Q: The target is vanillate O-demethylase oxidoreductase VanB, from Alphaproteobacteria.

Target sequence: MARQDDSITASIAIAAPIERVWNALIDHRLFGQWFRVDLEGPFAVGQQTVGAITYPGHEGAPWRSVTEVIDEPRRLVFRWPHGDDEDGREPDWTVVAFDLAPIRAGGTRVTVTETGFAALPEGSRETTMRRNAEGWEIQTRNLRRHVEGGTGG

Starting binder sequence: SMSRAEQLRRELQAAMDDVLDALAALIEEAGSGDEKRYVKILFEIDEEFDTMLSEMSEEQLEELHAAVVGR

A: All structures and binding outcomes here are computed, not measured.

Q: Characterise the predicted binding outcome of E6Q/F43L.

A: Greatly impaired binding, with no reliable placement on the target. In the starting binder, Glu6 lies against target Ile8 and Thr9, hydrogen-bonding to the latter's backbone. Phe43, in helix 2, covers target Ala13, Ile14, Ala15, Ile103 and Arg104. Leucine may underfill that patch, but either replacement could be responsible.

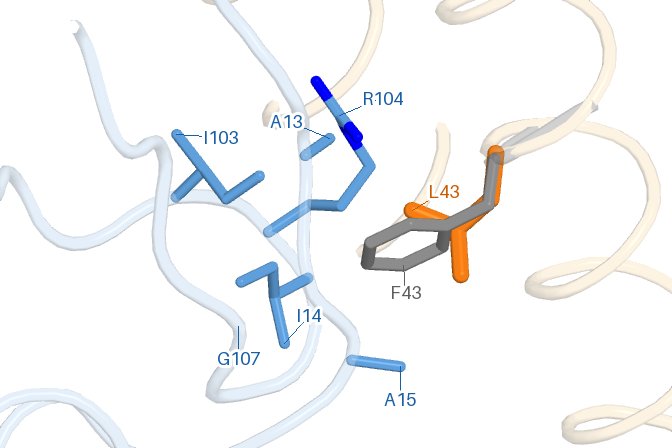
F43L overlaid on the earlier pose near target Ala13, Ile103 and Arg104, with the old side chain gray, the new orange and target residues blue. Here and below, any dashes link polar atoms that lie close in one sampled model; only those that persist from model to model count as bonds in the text.

Q: Does F43Y/D50M improve predicted affinity?

A: No, it drops. Tyr43 adds a hydrogen bond to the backbone of target Arg104, while Met50 trades a salt bridge with target Arg109 for contact with Ser11. The binder shifts, and its Asp21 loses a hydrogen bond to that same backbone. This mutant cannot separate the two replacements.

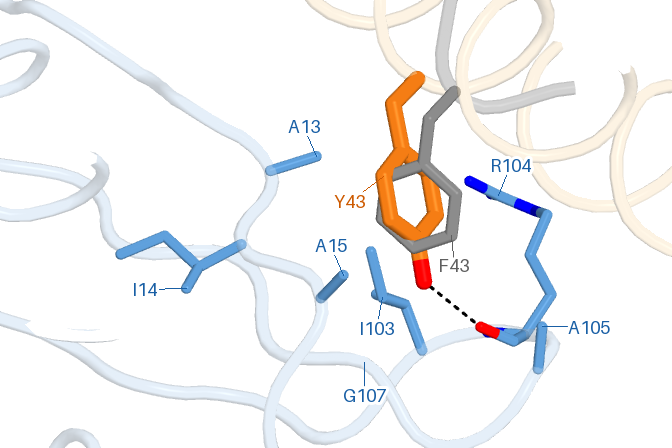
F43Y beside target Ala13, Ala15, Ile103 and Arg104.

Q: Briefly: F43V and predicted binding?

A: Impairs it severely, leaving no dependable pose. Valine is hydrophobic but short, and probably cannot span the patch that the ring covers.

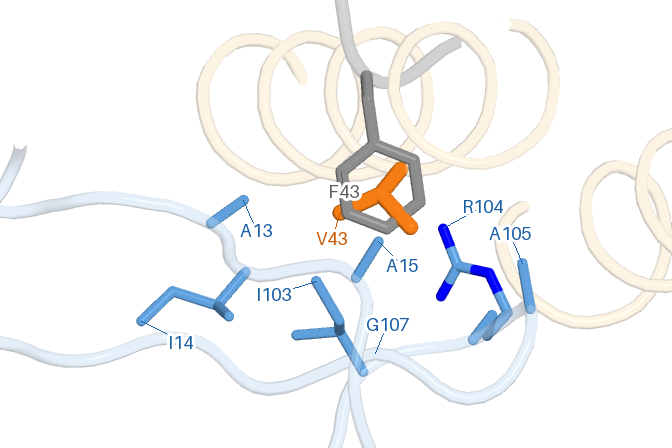
F43V with target Ala13, Ala15, Ile103 and Arg104.

Q: In what direction, if any, would D17L move predicted binding?

A: Sharply downward. Binder Asp17, in helix 1, forms salt bridges with target Arg104 and Arg109. Leucine can balance neither positive charge, which likely explains why no convincing complex emerges.

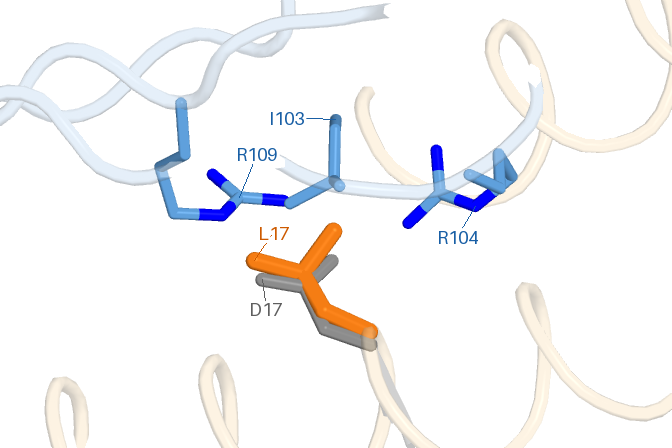
D17L on the earlier pose, near target Ile103, Arg104 and Arg109.

Q: Characterise the predicted outcome of L20Q/L42E.

A: Much weaker binding, with no settled pose. Binder Leu20 and Leu42, one from each of the first two helices, rest against target Arg104. Polar replacements may spoil the packing around its long side chain, or between the helices; their separate effects are unknown.

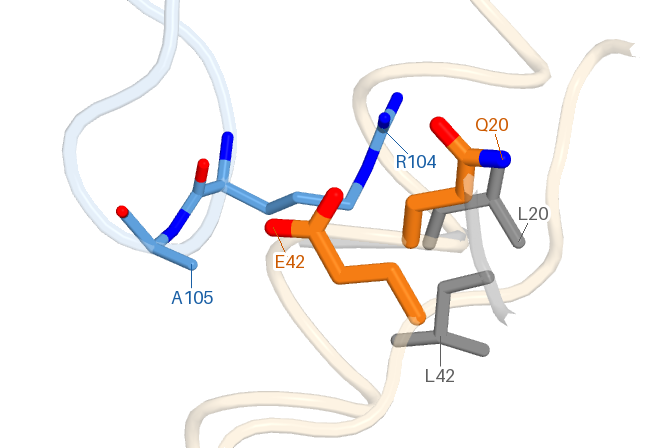
L20Q/L42E on the earlier pose, near target Arg104 and Ala105.

Q: Does D21Y improve modelled affinity?

A: No, it falls steeply, and the binder's position becomes uncertain. Binder Asp21 touches target Ile103 and holds Arg104 by both a salt bridge and a backbone hydrogen bond. A bulky, neutral tyrosine presumably cannot reproduce that grip.

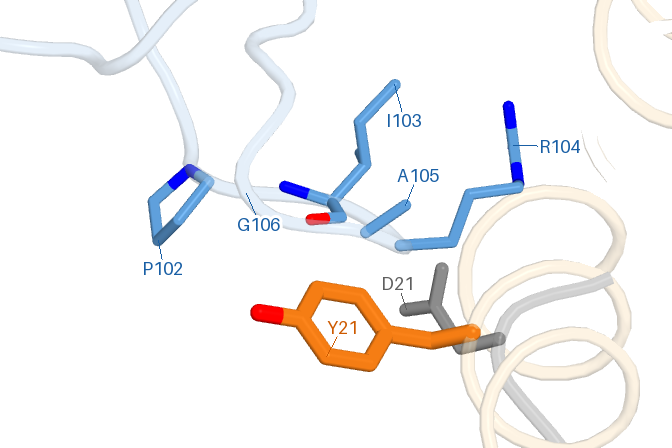
D21Y on the earlier pose, near target Ile103, Arg104 and Ala105.

Q: Briefly: Q13N/F43H and predicted binding?

A: Impairs it badly, with no trustworthy pose. Shortening binder Gln13 may break its hydrogen bond to target Ser11, and histidine offers a smaller, more polar ring to the largely hydrophobic patch under Phe43. Either could matter.

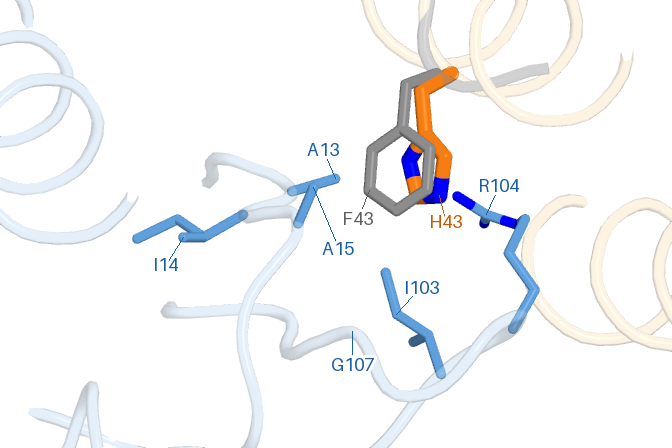
F43H on the earlier pose, near target Ala13, Ile103 and Arg104.

Q: Which way, if any, would F43Y alone move predicted binding?

A: Upward, making this mutant the current lead. Tyrosine keeps all of phenylalanine's packing partners and adds a hydrogen bond to the backbone of target Arg104. That seems to outweigh lost contacts from binder Ser3 and Leu42. It also implicates D50M in the earlier pair's decline.

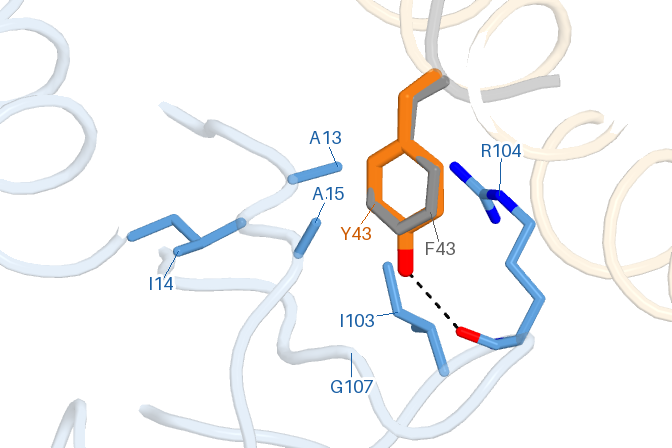
F43Y against target Ala13, Ile14, Ala15, Ile103 and Arg104.

Q: Characterise the predicted outcome of Q13Y/D21Q on the current lead.

A: Heavily impaired binding, without a credible pose. Binder Gln13 only grazes target Ser11 here, whereas Asp21 still grips Arg104. Glutamine can hydrogen-bond but cannot form a salt bridge. As with D21Y, lost charge is a plausible cause, though Tyr13 may contribute.

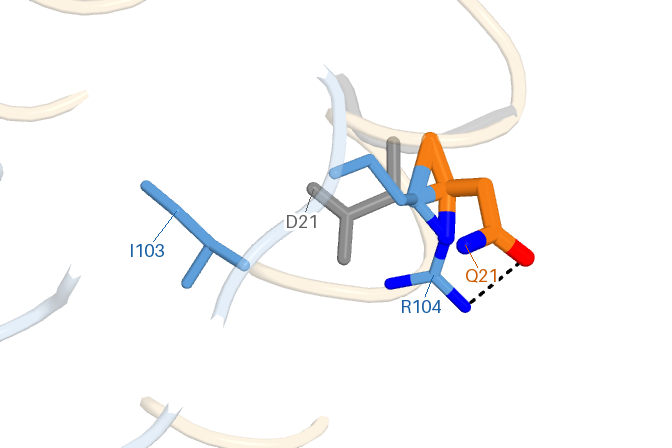
D21Q beside target Ile103 and Arg104.

Q: Does E6D/D50V improve predicted affinity?

A: Yes, greatly, and it becomes the current lead. Where binder Glu6 only packs against target Ile8 and Thr9, the shorter Asp6 hydrogen-bonds to Ser7 and Thr9, suiting this hydroxyl-bearing strand. Val50 gives up the salt bridge to target Arg109 and touches Ser11. Met50 makes the same trade, so its length may be its problem. The gain belongs to the pair.

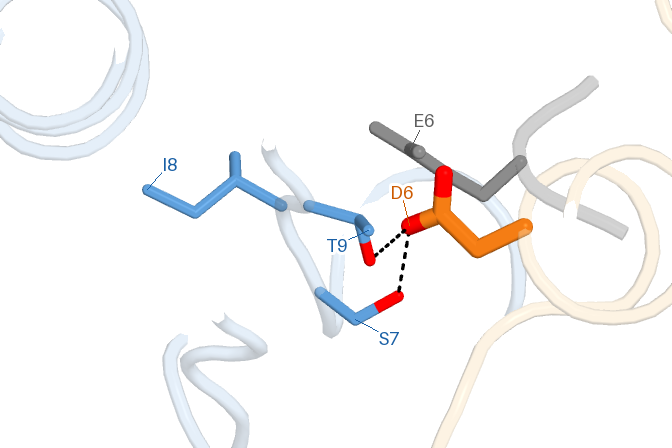
E6D beside target Ser7, Ile8 and Thr9.

Q: Briefly: D6L/E47Y and predicted binding?

A: Impairs it markedly. Binder Leu6 still touches target Ser7 and Thr9, but without the hydrogen bonds. In helix 2, Tyr47 exchanges glutamate's salt bridges with target Arg141 and Arg144 for packing on Ile12 and Arg141, plus a hydrogen bond to Arg141. Both polar losses may count.

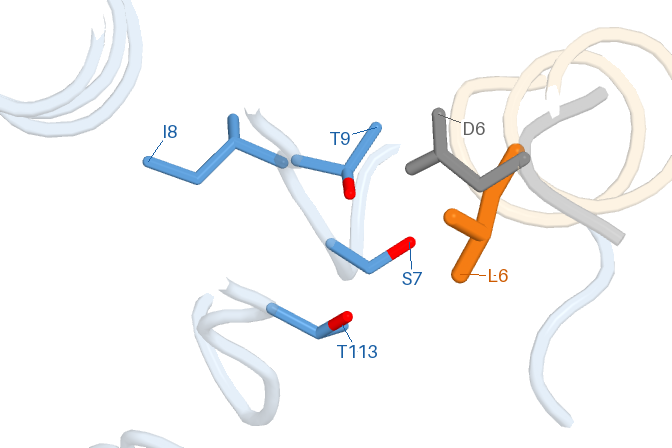
D6L beside target Ser7, Ile8 and Thr9.

Q: In what direction, if any, would E47F move predicted binding?

A: Far downward. Phe47 leans on target Arg141, but both salt bridges disappear, and binder Ser3, Arg10 and Asp17 also lose contacts. Since this replacement stands alone, it suggests that a ring is a poor substitute for negative charge here.

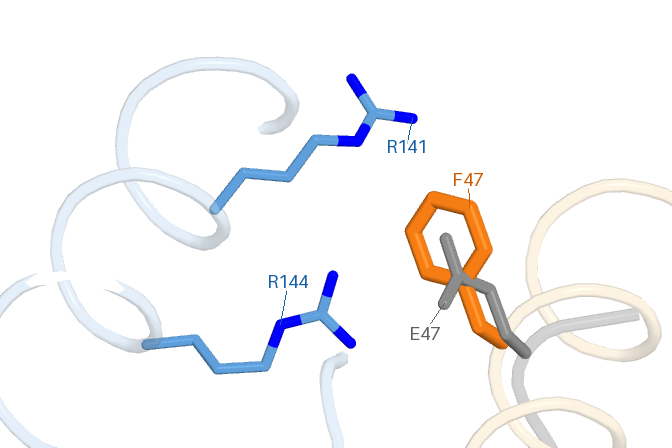
E47F with target Arg141 and Arg144.

Q: Characterise the predicted outcome of M2L/E47D.

A: Improved binding, so this is now the current lead. Near the binder's N-terminus, Met2 only brushes the target, while Leu2 settles against target Thr113. Asp47 keeps the charge and the bridge to target Arg144, though not Arg141. Binder Arg10 loses its bridge to target Asp99, and Val50 its contact with Ser11. Firmer packing by Leu2 might compensate, but neither replacement is isolated.

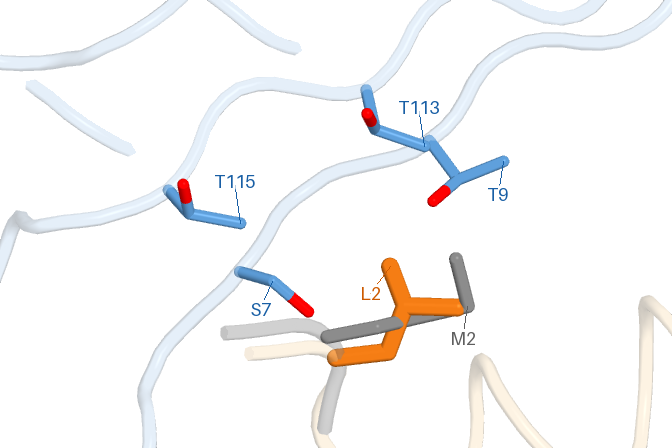
M2L near target Ser7, Thr113 and Thr115.

Q: Does D46N improve expected affinity?

A: No, it plunges, and no reliable pose remains. Binder Asp46 touches target Ala13 and bridges Arg104 and Arg109 from helix 2. Asparagine is nearly the same size but neutral, which points strongly to the charge.

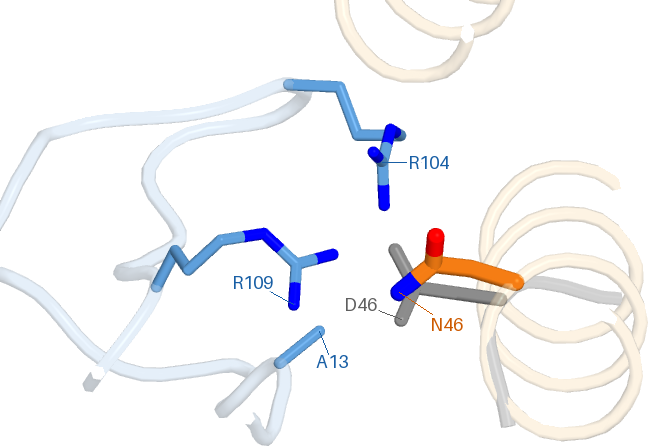
D46N on the earlier pose, near target Ala13, Arg104 and Arg109.

Q: Briefly: T51D and predicted binding?

A: Essentially no effect, so the current lead stays. Neither residue at binder position 51 makes lasting contact with the target, leaving the added charge without an evident partner. Binder Val50 regains its contact with target Ser11, to no clear benefit.

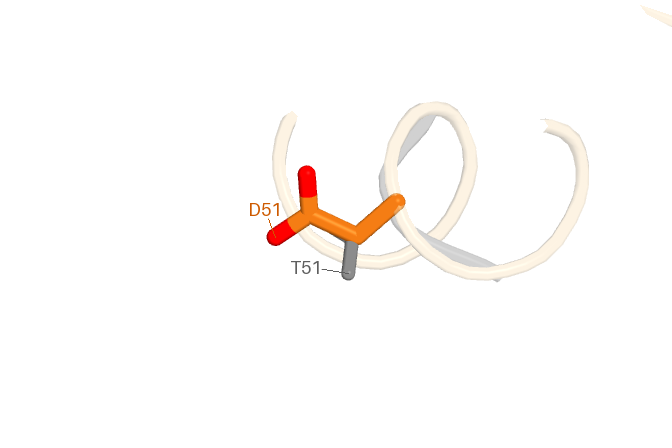
T51D, with no target residue close enough to draw.

Q: Which way, if any, would R10I move predicted binding?

A: Upward, and it becomes the current lead. Binder Arg10 now only skims target Asp99, Thr111 and Thr113, whereas Ile10 packs against Thr111. A compact, branched side chain probably fits this strand surface better than a flexible, loosely paired charge. Binder Asp6 also switches a hydrogen bond from target Thr9 to the Ile8 backbone, and binder Asp17 gains contact with target Ile103.

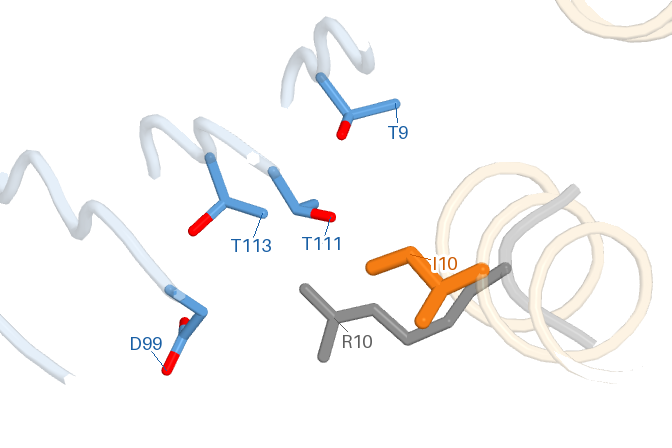
R10I near target Thr9, Asp99, Thr111 and Thr113.

Q: Which design is best overall?

A: That last mutant, M2L/E6D/R10I/F43Y/E47D/D50V relative to the start. It is predicted to bind far better than the starting design, with a confidently modelled interface.

Final sequence: SLSRADQLRIELQAAMDDVLDALAALIEEAGSGDEKRYVKILYEIDDEFVTMLSEMSEEQLEELHAAVVGR

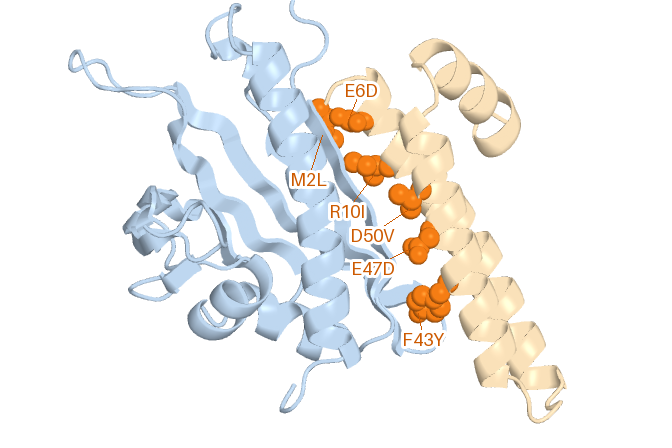
The final complex, with the target pale blue, the binder pale orange and the changed side chains as orange spheres.

Q: What does this target want from a binder?

A: The predictions favor acidic side chains facing its arginines: binder aspartates at 17, 21 and 46 around target Arg104 and Arg109, and an acid at 47 for Arg144. At binder position 43 they favor a large aromatic ring, preferably tyrosine, covering the patch around target Ala13 and Ile103 while hydrogen-bonding to the Arg104 backbone.

Isoleucine suits binder position 10. With evidence only from paired replacements, the predictions also favor leucines at 2, 20 and 42, a short hydrogen-bonding aspartate at 6, and valine at 50.

They argue against neutralising the acids at 17, 21, 46 or 47, shrinking residue 43, or placing methionine at 50. Extra charge away from the interface, as at 51, brings no predicted gain.